# Antibody Fv binding to a Desulfosporinus helix-turn-helix protein

The binder covers a largely helical surface on a helix-turn-helix family protein from Desulfosporinus sp. OT, where lysines and arginines border a hydrophobic patch of tryptophan, methionine and alanine. All structures and binding changes here are computed, not measured in the lab.

Target sequence: MEYISCGDEMNRIQEIMDKHGWKQKDLARMTRLDQGDISRYINEKVDISLRNAQKISKATGYPTDYIWPIK

Starting Fv: VH: EVQLVESGGGLVQPGGSLRLSCAASGFTSIHAEMHWVRQAPGKGLEWVASIFLLSGVTYYADSVKGRFTISADTSKNTAYLQMNSLRAEDTAVYYCARYEFGGFRGSLGILSYWGQGTLVTVSS VL: DIQMTQSPSSLSASVGDRVTITCRASQSIDDDLAWYQQKPGKAPKLLIYSASNLQSGVPSRFSGSRSGTDFTLTISSLQPEDFATYYCQQDDSVPFTFGQGTKVEIK

Backbone model:
Amino acid sequence: MEYISCGDEMNRIQEIMDKHGWKQKDLARMTRLDQGDISRYINEKVDISLRNAQKISKATGYPTDYIWPIK
Amino acid sequence: EVQLVESGGGLVQPGGSLRLSCAASGFTSIHAEMHWVRQAPGKGLEWVASIFLLSGVTYYADSVKGRFTISADTSKNTAYLQMNSLRAEDTAVYYCARYEFGGFRGSLGILSYWGQGTLVTVSS
Amino acid sequence: DIQMTQSPSSLSASVGDRVTITCRASQSIDDDLAWYQQKPGKAPKLLIYSASNLQSGVPSRFSGSRSGTDFTLTISSLQPEDFATYYCQQDDSVPFTFGQGTKVEIK
């Protein structure tokens, strides 16, 4: 269990960005979120508020439960 | 096959209002940003405003903030620029332009698709 | 706001000349710079994106380069259809500022 990759606990933001060829600053502009905060959300260094998660969901076109799967 | 067509320009008195339209056709990407860029007679290009179509997030140049409003109707593939409190210095050809996020470009603000422009003249 | 200082503001050149136009950003913008060509009465046309990448359909005599915050557009052998005004634009951050333009005229 300790060896399950951070991928099992990580959100899919970087996966989505890679699929579309987006950089962090693209997502920041699409959402009007701070780029440093985008980086922290991707790397799970801070909790994300529901409101900011909804901004990412709307800008990417992916549902929140796809981006943040329930574990 | 892709096309952007501006309309709604004309002559208006200072303090007046105009609404510009930018009709898009032939585009398939849903991750796109529409821009307005203006050019005063004999002058350079000035970025005015942008809207990201999917989220509705907007940005404005300081020179127009509070007076102009960019919007979009995705069901009509059309972006709009509502211009209020017009001033003589707003006289320009107004271009709409489109940026598509991702793909082979992947960078912010690259304007690869442009309309023909529509002239706005603000004069007494 | 990021200021883009473009030089020269105009130049005269002959067909076949090598032409160089520079653009300096007031702060770092990485490679987030585009070059546009505009002919009288026409919309701008994208030539170069991400400082050095040639847009599809643009002749290979056009090239772009970067040294720090200094960006260069080069036309290796000027052609009659290249007489136009050229603009740089930073696309790193809002507002997406343009340089003032460089008019290239026939001599």
């Amino acid at each position: 269990m300790e060896y399950i990759s951070c991928g099992d606990e990580m959100n899919r933001i970087q996966e989505i960005m890679d699929k579309h060829g987006w950089k962090q600053k693209d997502l920041a502009r699409m959402t009007r979120l701070d780029q440093g905060d985008i980086s922290r959300y991707i790397n799970e260094k801070v909790d994300i508020s529901l409101r900011n998660a909804q901004k990412i969901s709307k800008a990417t076109g992916y549902p929140t439960d796809y981006i943040w799967p329930i574990k | 096959e892709v096309q952007l067509v501006e309309s709604g320009g004309g002559l208006v008195q200072p303090g007046g209002s105009l609404r510009l339209s930018c009709a898009a056709s032939g585009f398939t990407s849903i991750h796109a940003e529409m821009h307005w860029v203006r050019q005063a007679p004999g002058k350079g290009l000035e970025w005015v405003a942008s809207i990201f179509l999917l989220s509705g997030v907007t940005y404005y140049a300081d020179s127009v903030k509070g007076r102009f409003t960019i919007s979009a109707d995705t069901s009509k593939n059309t972006a709009y620029l509502q211009m209020n409190s017009l001033r003589a210095e707003d006289t320009a050809v107004y271009y709409c332009a489109r940026y598509e996020f991702g793909g082979f470009r992947g960078s912010l603000g690259i304007l690869s698709y442009w309309g023909q422009g529509t002239l706005v003249t603000v004069s007494s | 706001d990021i200021q883009m200082t473009q030089s020269p503001s105009s130049l005269s050149a002959s067909v076949g000349d090598r032409v160089t136009i520079t653009c300096r950003a007031s702060q770092s913008i990485d490679d987030d710079l585009a070059w546009y060509q505009q002919k009288p009465g026409k919309a701008p046309k994208l030539l170069i994106y991400s400082a050095s990448n040639l847009q599809s359909g643009v002749p290979s005599r056009f090239s772009g380069s970067r040294s720090g915050t200094d960006f260069t557009l080069t036309i290796s052998s000027l052609q009659p259809e290249d007489f136009a005004t050229y603009y740089c634009q930073q696309d790193d951050s809002v507002p997406f500022t343009f340089g003032q333009g460089t008019k290239v005229e026939i001599k």

Numbering is sequential along each chain and follows no antibody scheme.

In the starting design, heavy-chain H31, F52 and F101 share the patch formed by target W22, M30 and A59. Target R29 forms a salt bridge with heavy-chain E33 and lies against heavy-chain Y59 and F101 and light-chain F96. Light-chain D32 and D92 pair with target K25. This is the first working design, meaning the best so far and the parent of the next variant.

## CDR-H3 and the surroundings of target R29

Variant 1 makes the heavy-chain swaps Y59F and G102Y. The predicted hold on the target is far looser, and the working design stays. In CDR-H2, Y59 rests against target R29 and R32 and hydrogen-bonds to the R29 backbone, while G102 in CDR-H3 skims target H20, G21 and W22. The variant cannot be placed reliably. Removing the hydroxyl at 59 or crowding the loop at 102 could each be responsible.

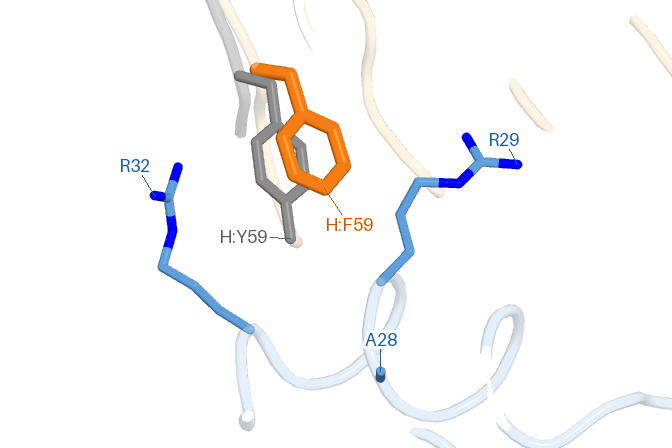
Heavy-chain Y59F laid onto the earlier pose near target A28, R29 and R32, with the old side chain gray, the new one orange and target residues blue. Each close-up shows one of several predicted models, with close polar atoms joined by dashes; the discussion ignores those that don't recur across predictions.

Following heavy-chain G102N and L108G, both in CDR-H3, variant 2 is predicted to bind more strongly and becomes the working design. N102 only grazes target H20, and G108 comes just within reach of target R29, where the leucine has no lasting contact. Heavy-chain F52 trades target A59 for R29, and heavy-chain F101 lets go of R29. These contacts do not clearly explain the gain, and neither swap can be credited alone.

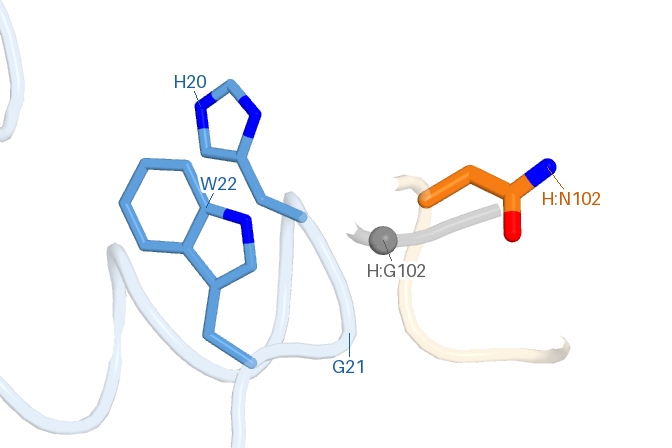
Heavy-chain G102N beside target H20, G21 and W22.

Variant 3 puts heavy-chain F52G, V57L and G103E on the binder: predicted binding is down against the working design. In CDR-H2, glycine gives up the ring's packing on target R29 and M30, although L57 reaches target R32 as well as T31. In CDR-H3, E103 loses the glycine's backbone-to-backbone hydrogen bond with target H20. The salt bridge from light-chain D92 to target K25 also goes, and new packing elsewhere apparently fails to compensate.

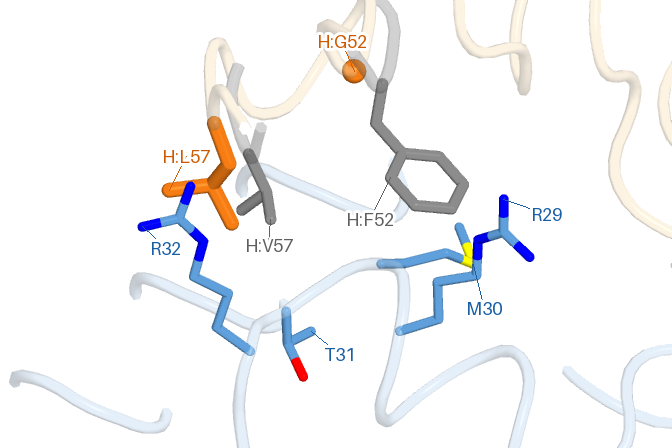
Heavy-chain V57L and F52G with target R29, M30, T31 and R32.

As for variant 4, with heavy-chain L54N and G103A and light-chain F96Y, it is expected to bind far worse. Heavy-chain N54 turns a glancing CDR-H2 contact into a hydrogen bond to the target A59 backbone. Light-chain Y96, in CDR-L3, hydrogen-bonds to target R29 instead of packing against it, and heavy-chain A103 loses the backbone bond to target H20. New hydrogen bonds may not repay the cost of taking polar groups out of water.

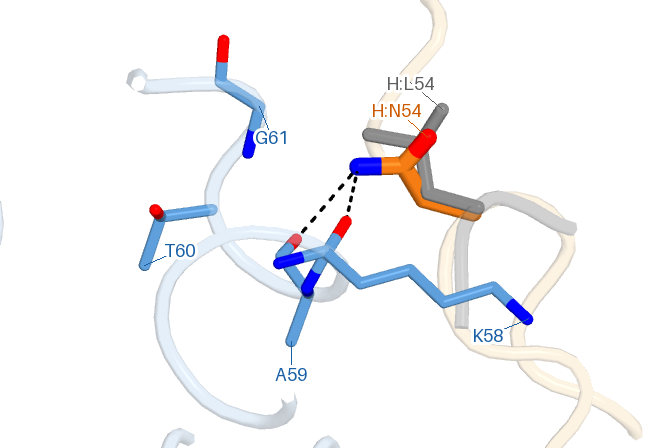
Heavy-chain L54N beside target K58, A59, T60 and G61.

Variant 5 changes the heavy chain by E33R, L54N and Y59T. Its modelled hold is far looser, with no dependable pose. E33, in CDR-H1, is the salt-bridge partner of target R29, so an arginine there probably turns attraction into repulsion. Threonine is also likely too short to reproduce the tyrosine's contacts with target R29 and R32.

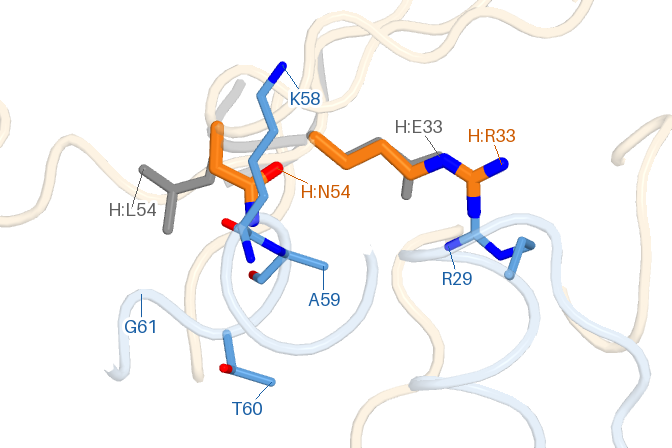
Heavy-chain L54N and E33R laid onto the earlier pose, with target R29 and K58 through G61.

## The patch around target W22, M30 and A59

Following heavy-chain F52L and L54R, variant 6 is predicted to bind far more weakly. In the working design, F52 lies against target R29 and M30, and L54 brushes target K58 through G61. The variant's placement is too uncertain to give new contacts. Leucine may cover the patch less well than a flat ring, and arginine brings positive charge toward target K58.

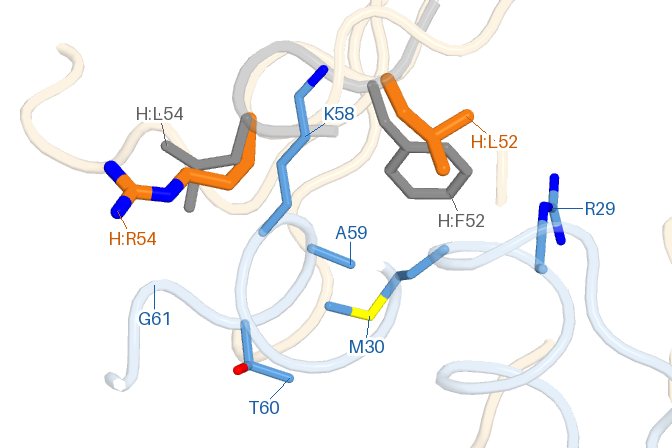
Heavy-chain L54R and F52L with target R29, M30 and K58 through G61.

Variant 7 puts heavy-chain F101Y and S107G in CDR-H3: computed binding is sharply down against the working design. Y101 keeps the packing on target W22, bonds to it through its own backbone, and reaches target R29 and M30. G107 drops faint contacts with target K23, K25 and D26. The pose shifts, however, and heavy-chain F52 and S55 both lose target M30. The added hydroxyl may be accommodated at the expense of CDR-H2.

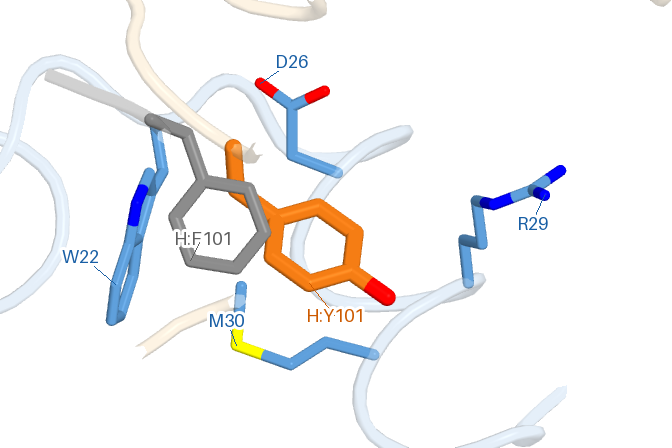
Heavy-chain F101Y among target W22, D26, R29 and M30.

As for variant 8, with heavy-chain S55N, F104G and S107G, it is predicted to bind better and becomes the working design, keeping G102N and L108G. In CDR-H2, N55 preserves the serine's hydrogen bond to the target M30 backbone and leans on target K58 instead of A59. Neither new glycine holds the target, and neither did F104. Heavy-chain E33 and F101 gain packing on target R29, while F52 moves back to target A59 and V57 leaves target T31.

Trimming CDR-H3 may help its neighbours settle, though no swap is isolated. Since S107G is tolerated here, F101Y is the likelier cause of the drop in variant 7.

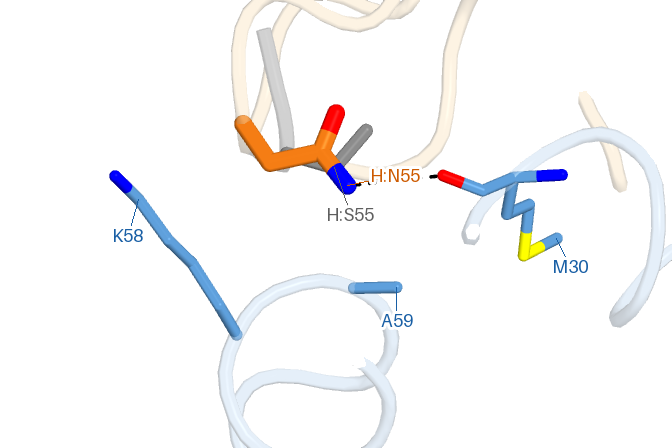
Heavy-chain S55N with target M30, K58 and A59.

## The rim at target H20, K25 and A59

Variant 9 makes the heavy-chain swaps L54I and N102F. The predicted hold is far looser. I54 packs against target A59, which the leucine only brushes, while F102 remains at the fringe near target H20 and G21. Heavy-chain F52 loses target A59, E33 loses its packing on target R29, and F101 loses its backbone hydrogen bond to target W22. Branching or bulk at the rim may unsettle these central residues.

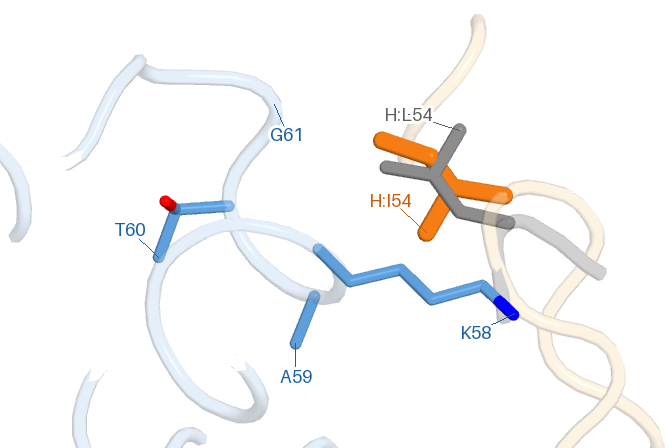
Heavy-chain L54I beside target K58, A59, T60 and G61.

Following heavy-chain R105L and I110T and light-chain D32E, variant 10 is expected to bind much more weakly. In CDR-H3, L105 cannot make the arginine's hydrogen bond to the target H20 backbone, and T110 loses a slight contact with target R29. Light-chain E32, in CDR-L1, keeps the salt bridges to target K23 and K25 and adds packing on K25, but light-chain D92 loses its own bridge to that lysine. The longer acid may disturb how the two share it.

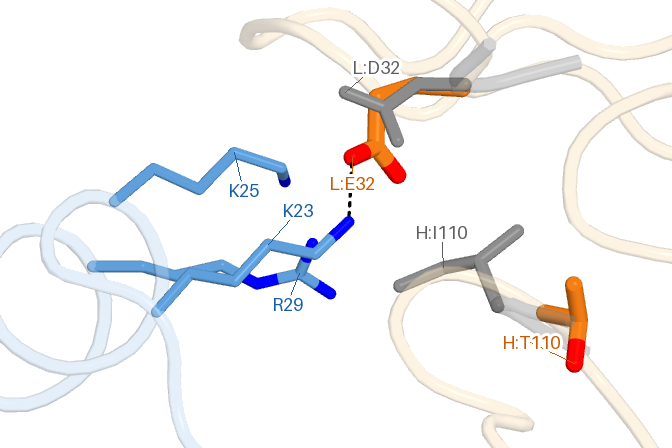
Light-chain D32E and heavy-chain I110T with target K23, K25 and R29.

## The heavy-chain rings and the light-chain acids

Variant 11 puts heavy-chain F52I and F101Y and light-chain D92N on the binder: predicted binding is far below the working design. I52 meets target R29 instead of M30 and A59. Y101 stays on target W22, D26 and M30 but loses R29 and the backbone bond to W22. Neutral N92, in CDR-L3, releases target K25, which pairs with light-chain D91 instead. That substitute bridge seems insufficient to offset the combined losses.

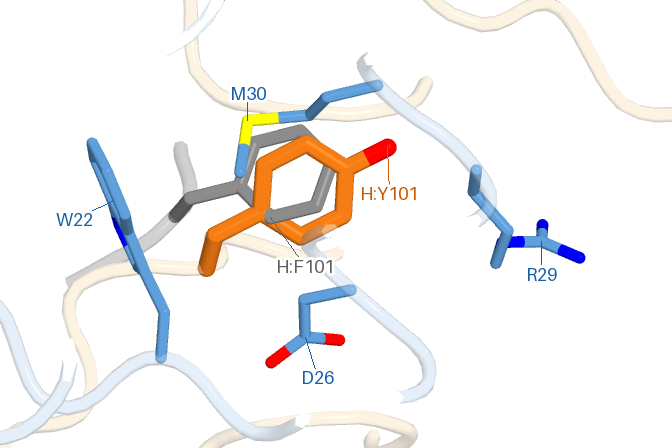
Heavy-chain F101Y with target W22, D26, R29 and M30.

As for variant 12, with heavy-chain V57I, F101S and G103A, it is modelled to bind worse. I57 settles against target T31 and R32, firmer contact than the valine makes. S101 loses all of the phenylalanine's contacts with target W22, D26, R29 and M30, and A103 no longer skims target H20 and G21. The missing ring is the most plausible cause.

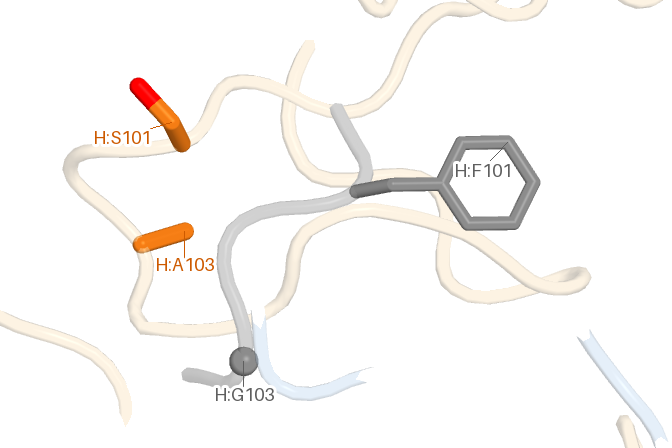
Heavy-chain F101S and G103A, with the old binder laid onto the new pose and no target residue near enough to draw.

Variant 13 combines heavy-chain F52R with light-chain D92I. The computed hold is far looser, and no trustworthy arrangement emerges. One swap replaces the ring on target M30 and A59 with a charged group, and the other removes an acid paired with target K25. Both make the binder more positive, which probably suits this basic surface poorly.

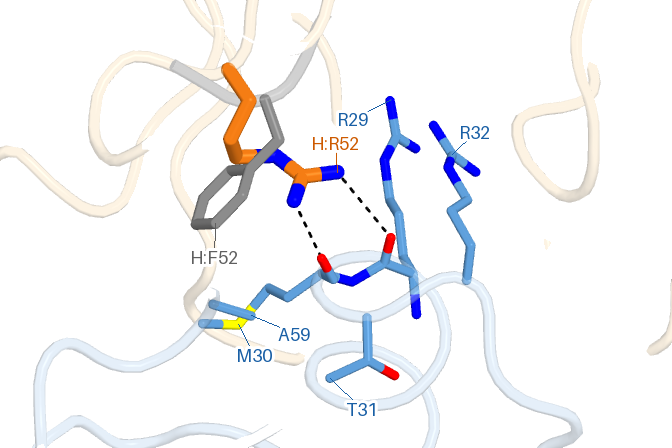
Heavy-chain F52R near target R29, M30, T31, R32 and A59.

Following heavy-chain F52Q and G103L, variant 14 is predicted to bind far more weakly. Its position on the target is uncertain. Polar glutamine is probably a poor stand-in for the ring on target M30 and A59. Leucine may also constrain CDR-H3 where the glycine passes target H20 and G21, consistent with the earlier variants carrying alanine or glutamate there.

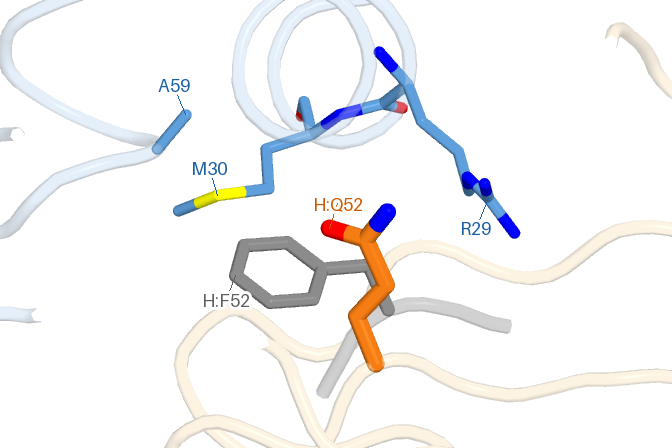
Heavy-chain F52Q near target R29, M30 and A59.

Variant 15 puts heavy-chain H31V, L54V and F101A on the binder: predicted binding is steeply down against the working design, without a reliable pose. H31, in CDR-H1, and F101 both rest on target W22, and H31 also hydrogen-bonds to the target T60 backbone. The smaller side chains likely leave that tryptophan uncovered. Any effect of V54 near target A59 cannot be separated out.

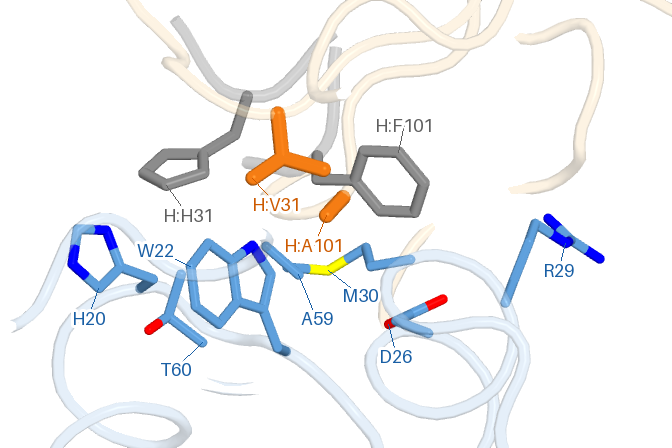
Heavy-chain F101A and H31V with target residues including W22, R29, M30 and T60.

As for variant 16, with heavy-chain F101L and light-chain D32Y and D92Y, it is expected to bind far worse. No convincing bound arrangement appears. Tyrosines cannot replace the aspartates' salt bridges to target K23 and K25, and leucine may not span target W22, D26, R29 and M30 as the phenylalanine does.

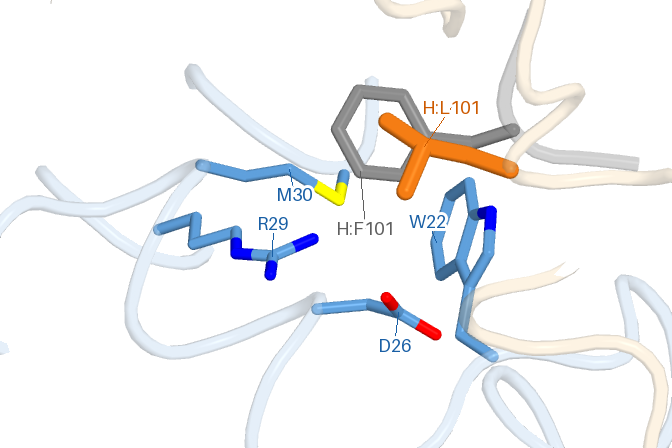
Heavy-chain F101L among target W22, D26, R29 and M30.

## The whole interface

The best design is variant 8, carrying heavy-chain S55N, G102N, F104G, S107G and L108G. It is predicted to bind far better than the start, and its interface is modelled with confidence.

Final Fv: VH: EVQLVESGGGLVQPGGSLRLSCAASGFTSIHAEMHWVRQAPGKGLEWVASIFLLNGVTYYADSVKGRFTISADTSKNTAYLQMNSLRAEDTAVYYCARYEFNGGRGGGGILSYWGQGTLVTVSS VL: DIQMTQSPSSLSASVGDRVTITCRASQSIDDDLAWYQQKPGKAPKLLIYSASNLQSGVPSRFSGSRSGTDFTLTISSLQPEDFATYYCQQDDSVPFTFGQGTKVEIK

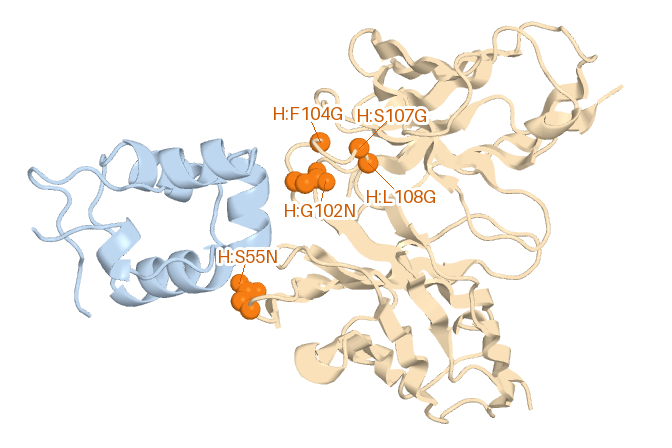
The final complex, with the target pale blue, the binder pale orange and side chains that differ from the start as orange spheres.

Because every variant combines swaps, preferences at single positions are inferences. The predictions favor phenylalanines at heavy-chain 52 and 101 over target W22, M30 and A59, with heavy-chain H31 alongside. They favor acids facing the basic border: heavy-chain E33 for target R29, light-chain D32 for target K23 and K25, and light-chain D92 for target K25. Heavy-chain Y59 and light-chain F96 supply rings around target R29, while heavy-chain N55, Y59 and R105 offer hydrogen bonds to the target backbone.

In CDR-H3, the predictions favor glycine at heavy-chain 103, 104, 107 and 108, with asparagine at 102. They argue against aromatic bulk at heavy-chain 102, a hydroxyl on the ring at 101, replacing F52 or L54, removing the interface acids, and adding positive charge opposite the target's lysines and arginines.